The binder covers a long, mostly helical face of a WXG100 family type VII secretion target from Streptomyces. Leucines and aromatic side chains form a greasy strip along this face, with polar and charged residues at its borders.

Target sequence: MAGDGMKGADTSQLRTLSKTFGHQHTNLHELITALNNATKTSPSYWKGPRADRFRDDWEELRPTLSKFVDSLERARKETNSAAEANDQING

The starting design is an 86-residue minibinder: SSILRKIRNIFSSEADELLDPLERLLRTASEAGNPDLVIILAVIIVKVSGDSPEDLRELAEAFKSEDDEDIERALKLAIQIKKASS

Here is the predicted structure of the unmutated complex.
Amino acid sequence: MAGDGMKGADTSQLRTLSKTFGHQHTNLHELITALNNATKTSPSYWKGPRADRFRDDWEELRPTLSKFVDSLERARKETNSAAEANDQING
Amino acid sequence: SSILRKIRNIFSSEADELLDPLERLLRTASEAGNPDLVIILAVIIVKVSGDSPEDLRELAEAFKSEDDEDIERALKLAIQIKKASS
Repeated sequence: MAGDGMKGADTSQLRTLSKTFGHQHTNLHELITALNNATKTSPSYWKGPRADRFRDDWEELRPTLSKFVDSLERARKETNSAAEANDQING
Repeated sequence: SSILRKIRNIFSSEADELLDPLERLLRTASEAGNPDLVIILAVIIVKVSGDSPEDLRELAEAFKSEDDEDIERALKLAIQIKKASS
């Protein structure tokens, strides 16, 4: 019967981490939206082959970046579930 | 062992897939002199890599930004966003 002083700390740390992933998910989603809007309005002031390539490359990257945003939400869920499991353990 | 490190590994390969394309976009925006796009892209890169504000400056310098003022603005914005996320 070793004192497991990490149970309470691990749970609190997991909940804090879950909140951090949630905040990063929201913030990154907002940044992607801002970049998409800035890119969509850029033809009004930014033209030429380099600008066209930027816009095309952005459209190709968007799905992969959205997948990363989804991975942040998955990490939020996983850390929250881990914290709930720790709370339910009877020691 | 760190629980943080274990959880970060869940999506680290997706981050690695994103960094080269994002850095290319940043370079294109920087070479075109488009500071608004440079700033947004720099902050996204910091978020994807999990890097500190110091790493943001190193990243922007590696892309050879032609405007030091744009690099400083991007760093300040990334610091502000990171503080707001805490």

The binder's first helix runs along the strip from target F21 and F68, past L61, to F54 and W46. Its second helix lies alongside, against target L28, L31 and L35. All structures and binding outcomes here are computed predictions, not measurements. Each mutant is compared with the baseline, the best design up to that point, and mutations always refer to the binder.

## Mutant 1: I3L

Does predicted binding rise after I3L? No, it stays flat. Near the start of the first helix, binder I3 only grazes target L14. Leucine grazes L14 and A82, while binder E14 loses touch with target K67. Exchanging similar hydrocarbons at so loose a contact seems to matter little, and the starting design remains the baseline.

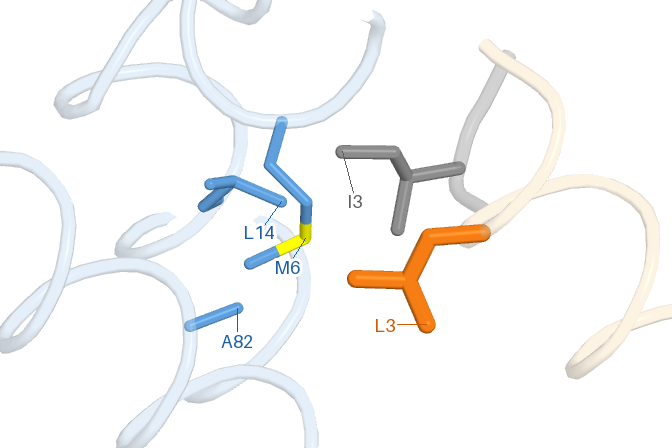
I3L near target M6, L14 and A82, with the old binder laid onto the new pose, the old side chain gray, the new one orange and target residues blue. Throughout, dashed lines are the polar contacts of just the one model drawn; the description keeps to bonds found in a majority of the models.

## Mutant 2: N34Q

Which way does N34Q move predicted binding? Upward: it improves. Binder N34, in the loop between the first two helices, barely reaches target Y45 and W46. Glutamine settles against W46, probably because its extra methylene lets it reach the broad indole ring while keeping a polar tip. N34Q enters the baseline.

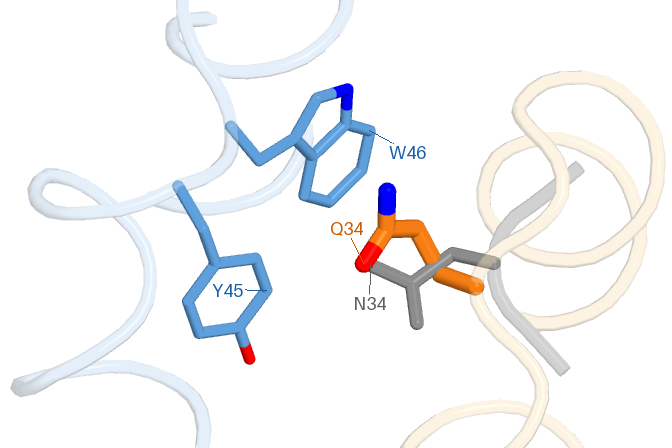
N34Q with target Y45 and W46.

## Mutant 3: K47I

Is complex formation favored or disfavored by K47I? Neither, according to the prediction. In the second helix, binder K47 hydrogen-bonds to target Q24 and leans on L31. Isoleucine gives up both and touches target L28, so a greasy contact may roughly make up for the loss. The baseline keeps lysine.

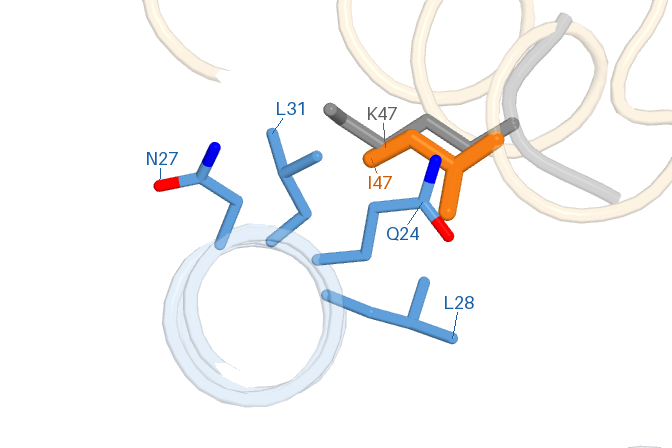
K47I with target Q24, N27, L28 and L31.

## Mutant 4: Q34W+I40W

Does predicted binding rise after Q34W+I40W? No, it falls sharply. Binder W34 spreads from target W46 onto S42 and Y45, and W40, in the second helix, adds target A38 to isoleucine's contacts with A34 and L35. Nearby, however, binder T28 leaves target R50, binder L37 leaves target A38, and binder I44 leaves target L35. The bulky rings may be displacing their neighbors, though neither can be blamed individually. Both are dropped.

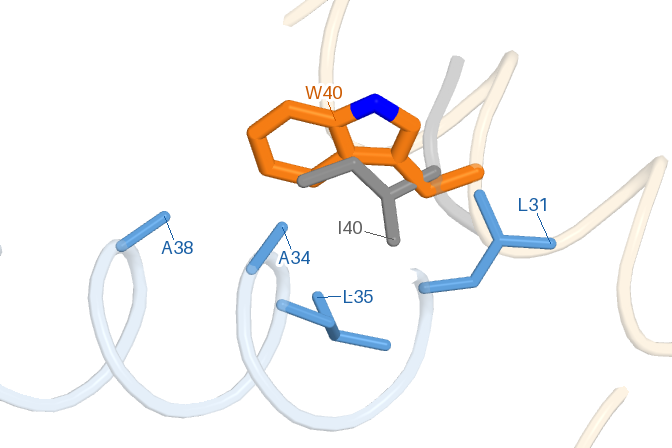
I40W with target L31, A34, L35 and A38.

## Mutant 5: A32Y+I40A

In which direction does A32Y+I40A shift computed binding? Downward: it deteriorates. At the end of the first helix, binder Y32 reaches target R50 as well as W46, which alanine already touched. Binder E31 gains a salt bridge to R50 as binder T28 loses contact with it. Meanwhile, shrinking binder I40 to alanine keeps target L35 but gives up A34. Thinner hydrophobic cover could outweigh the gains, but the mutations are not tested apart, and neither is kept.

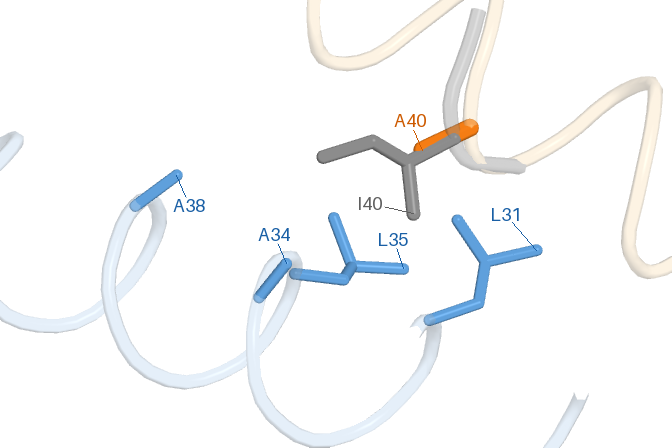
I40A with target L31, A34, L35 and A38.

## Mutant 6: L25Y

Does the model favor or disfavor the complex after L25Y? It strongly disfavors it. Binder L25, in the first helix, nestles among target F54, D57 and W58. With tyrosine, the binder cannot be placed reliably, so there are no new contacts to interpret. A longer, rigid side chain with a hydroxyl may fit this aromatic patch poorly. Leucine stays.

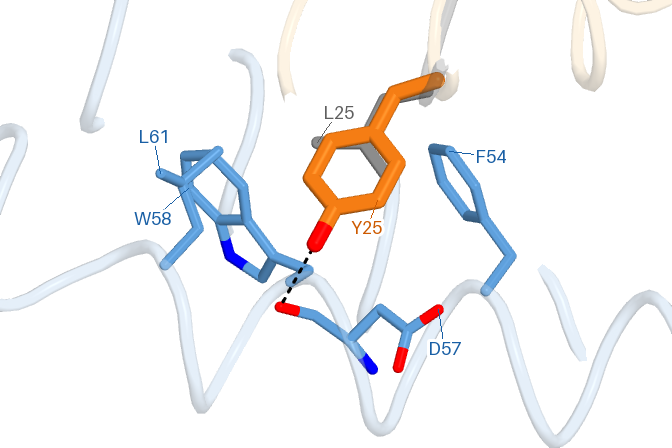
L25Y with target F54, D57, W58 and L61.

## Mutant 7: I10R+A32E

Is binding predicted to rise after I10R+A32E? Yes, it rises. In the first helix, binder I10 only brushes target S71, whereas R10 forms a salt bridge with target E78 and lies against R74, despite their like charges. Binder A32 simply touches target W46, whereas E32 also hydrogen-bonds to it and pairs with target R50. Binder E31 bridges to R50 too, and binder T28 lets go of it.

Matching charges at the borders of the greasy strip plausibly explains the gain, though the share of each mutation is unknown. Both join the baseline.

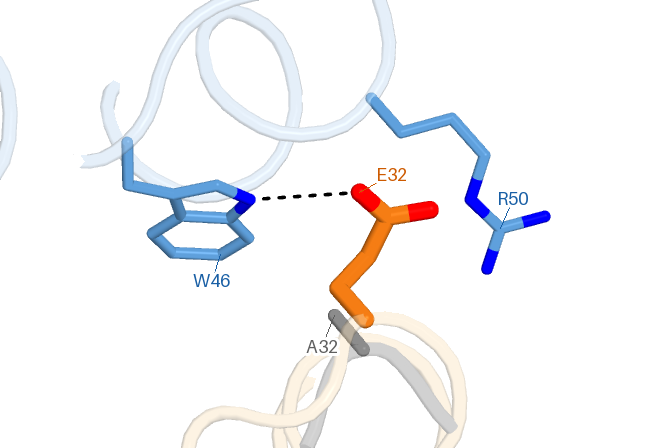
A32E with target W46 and R50.

## Mutant 8: K47R

Which way does predicted binding go with K47R? It shows no real change. In this baseline, binder K47 hydrogen-bonds to target Q24 and rests on L28 and L31. Arginine keeps the charge but only skims Q24, N27, L28 and L31. As with isoleucine, the hydrogen bond appears dispensable. The baseline is unchanged.

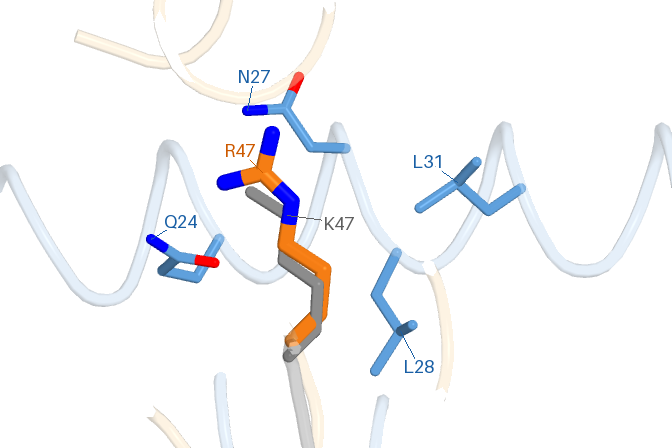
K47R with target Q24, N27, L28 and L31.

## Mutant 9: V43M+K47V

Is the complex favored or disfavored by V43M+K47V? Neither; its predicted formation is unaffected. In the second helix, binder M43 touches target L31 just as valine does. Binder V47 loses the hydrogen bond and target L31 but still meets Q24 and L28. This stretch of the binder seems to tolerate varied side chains, and neither mutation is adopted.

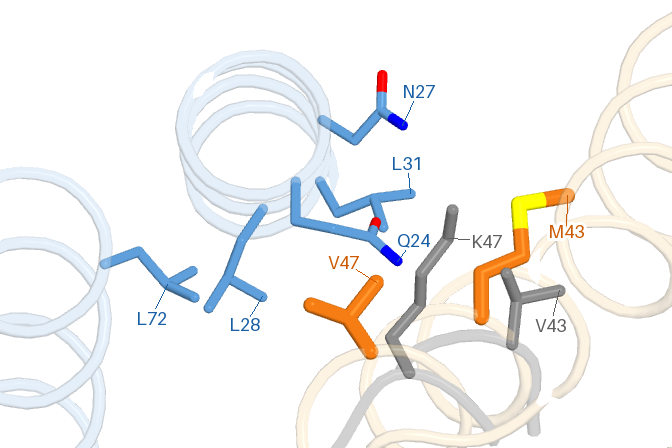
K47V and V43M with target Q24, N27, L28, L31 and L72.

## Mutant 10: F11L+V43Q

Does computed binding rise after F11L+V43Q? Yes, it does. Binder F11, in the first helix, sits among target F21, F68, S71, L72 and A75, and leucine retains all but A75. Binder Q43 keeps valine's contact with target L31, while binder K47 loses its own.

The contacts do not explain the gain. Leucine may fit more easily between the target's rings, or glutamine may suit a partly exposed position, but neither is tested alone. Both are carried forward.

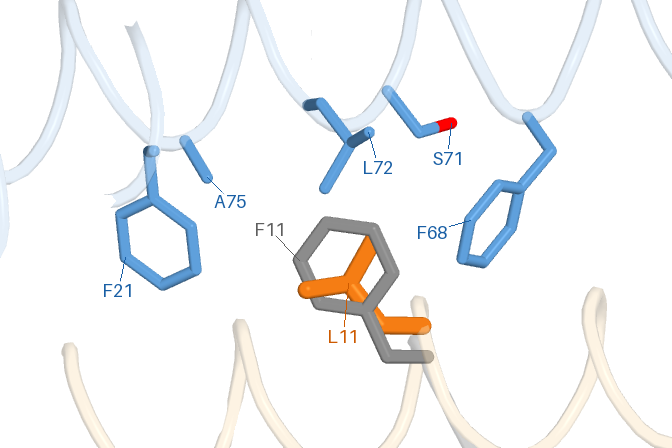
F11L with target F21, F68, S71, L72 and A75.

## Mutant 11: L18R+L22K

In which direction does L18R+L22K move predicted binding? Steeply downward. Midway along the first helix, binder L18 covers target L61, T64, L65 and F68, and binder L22 also rests on L61. R18 finds no stable partner, and K22 hardly touches L61.

The pose shifts, separating binder I3 from target E78 and binder I7 from target F21 and A75. New contacts, including a salt bridge from binder R24 to target D57, do not compensate. Charges probably cost too much to bury against this greasy stretch, and the baseline keeps both leucines.

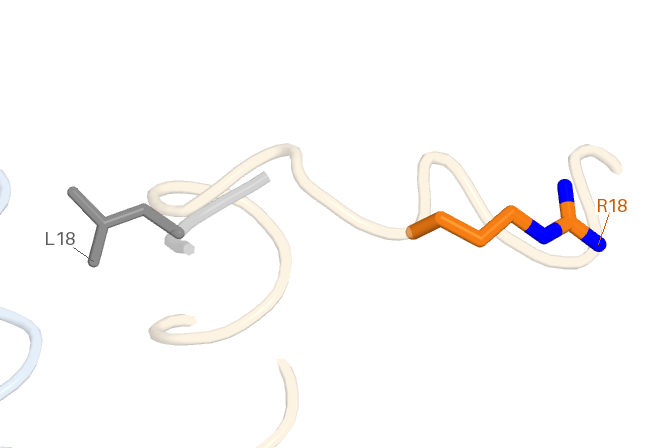
L18R, with the old binder laid onto the new pose and no target residue close enough to be drawn.

## Mutant 12: L25Y

On the current baseline, is the complex favored or disfavored by L25Y? It is disfavored in the prediction. Binder Y25 keeps leucine's contacts with target F54, D57 and W58 and hydrogen-bonds to the backbone of F54, which binder A29 now touches too. But binder L18 and P21 lose target L61, and binder L41 loses F54. The larger ring seems to make room at its neighbors' expense, consistent with the earlier tyrosine result. Leucine is retained.

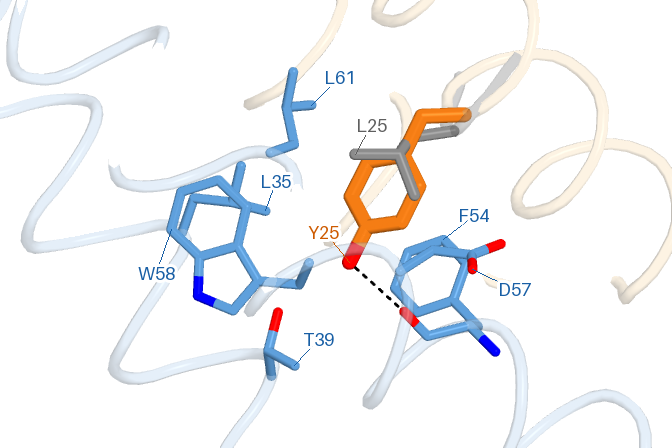
L25Y with target L35, T39, F54, D57, W58 and L61.

## Mutant 13: L37I

Does predicted binding rise after L37I? No, it holds level. Early in the second helix, binder L37 touches target A38, W46 and F54. Isoleucine trades A38 for L35 and keeps both aromatic partners, suggesting that either hydrocarbon shape serves. The baseline stays as it is.

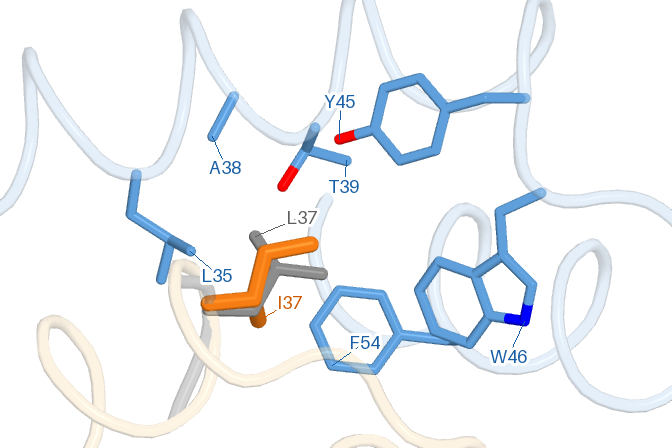
L37I with target L35, A38, T39, Y45, W46 and F54.

## Mutant 14: I3L

Which way does I3L move modelled binding on this baseline? Neither way. Binder I3 now lies against target M6 and E78, and leucine keeps only E78. Again this end of the helix seems indifferent to the swap, which is not kept.

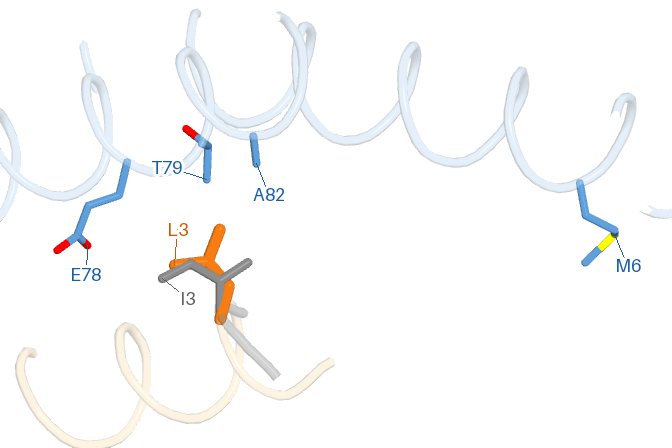
I3L with target M6, E78, T79 and A82.

## Mutant 15: E66L+S85I

Does the prediction favor or disfavor the complex with E66L+S85I? Neither. Binder position 66 is in a loop and position 85 in the fourth helix, and neither holds a lasting contact with the target before or after. The added hydrophobic groups have no target surface to cover, so they are left out.

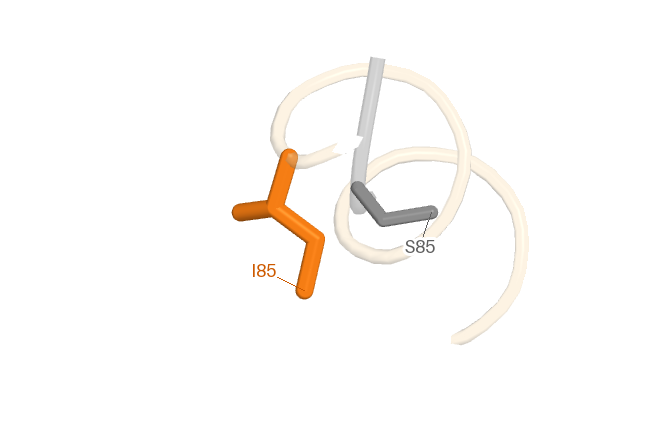
S85I, with the old binder laid onto the new pose and no target residue near enough to be drawn.

## Mutant 16: I3L+A29E

Is binding expected to rise after I3L+A29E? No, it drops steeply. Binder L3 again keeps target E78 and loses M6. Late in the first helix, binder A29 barely meets target F54, whereas glutamate presses against it. Binder E32 loses its hydrogen bond to target W46, although binder A15 and E31 gain contact with target F68 and R50, respectively.

Since I3L alone is neutral on this baseline, A29E is the likely cause. An aromatic ring offers a carboxylate little in return for the water it sheds. The mutant is set aside.

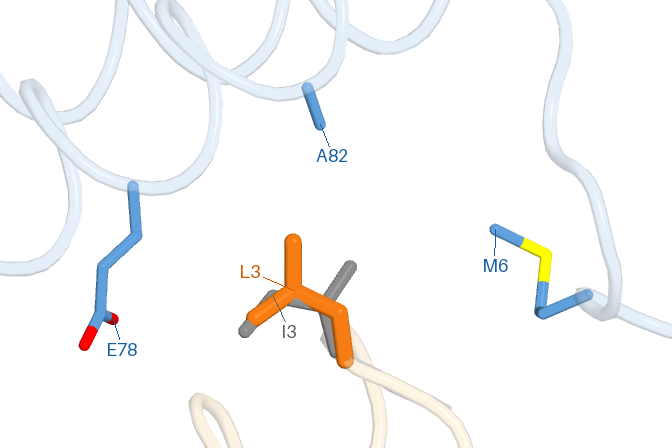
I3L with target M6, E78 and A82.

## Mutant 17: L18I+A62L

In which direction does L18I+A62L shift predicted binding? There is no appreciable shift. Binder I18 preserves leucine's contacts with target L61, T64, L65 and F68, while binder position 62, in the third helix, stays clear of the target. Position 18 appears to accept another hydrocarbon of the same size. The baseline stands.

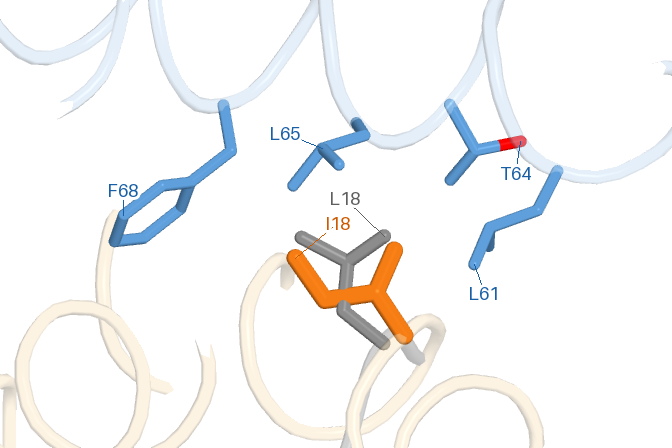
L18I with target L61, T64, L65 and F68.

## Mutant 18: L22R

Is complex formation favored or disfavored by L22R? The model strongly disfavors it. Binder L22 rests on target L61, but arginine makes no sustained contact. Binder L25 picks up L61 and binder A29 meets target F54, without making up the loss. Together with the earlier lysine-containing mutant, this suggests that a positive charge is a poor substitute for leucine here, even with L18 intact. The mutation is not kept.

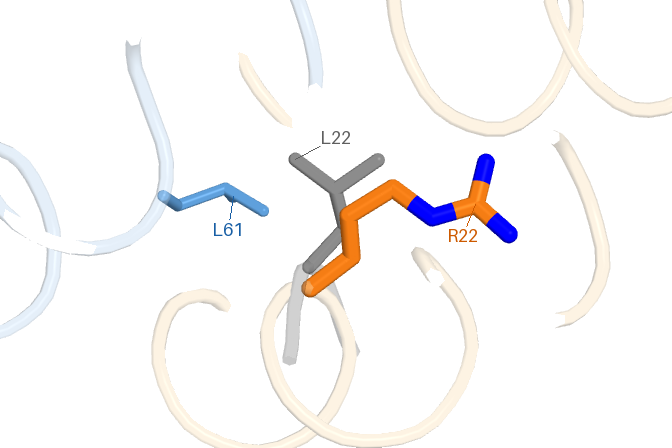
L22R with target L61.

## What the target wants

The best design carries I10R+F11L+A32E+N34Q+V43Q. It is predicted to bind far better than the start, with a confidently modelled interface.

Final sequence: SSILRKIRNRLSSEADELLDPLERLLRTASEEGQPDLVIILAQIIVKVSGDSPEDLRELAEAFKSEDDEDIERALKLAIQIKKASS

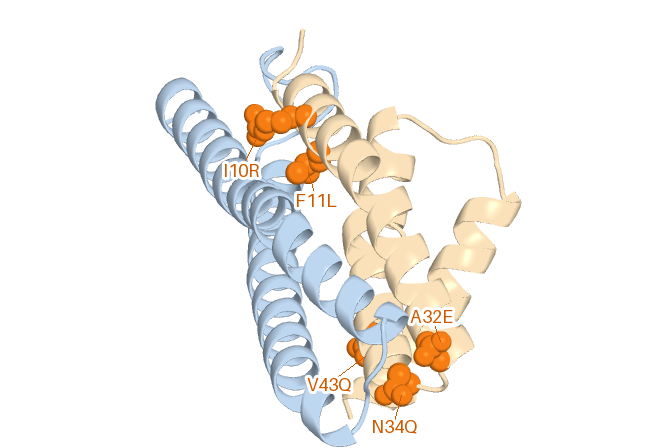
The final complex, with the target pale blue, the binder pale orange and side chains that differ from the start as orange spheres.

The predictions favor a core of medium-sized hydrocarbon side chains. On the first helix, binder L11 meets target F21, F68 and L72, binder L18 and L22 cover target L61, and binder L25 fits against target F54 and W58. On the second, binder L37, I40, L41 and I44 cover the patch formed by target L28, L31, L35, W46 and F54. Isoleucine appears to serve as well as leucine at binder positions 18 and 37.

At the borders, the predictions favor polar partners: binder R10 for target E78, binder E31 and E32 for target R50, and binder E32 and Q34 for target W46. Of the adopted mutations, only N34Q is shown to help by itself. Binder positions 3, 43 and 47 accept some variety, and added hydrophobicity away from the interface brings no predicted gain.

The predictions argue against positive charge at binder position 22, alone or together with 18, as well as glutamate at 29, tyrosine at 25 and paired tryptophans at 34 and 40. They also disfavor alanine at 40 combined with tyrosine at 32. Overall, they favor covering the greasy strip snugly and placing charges where the target offers an opposite one.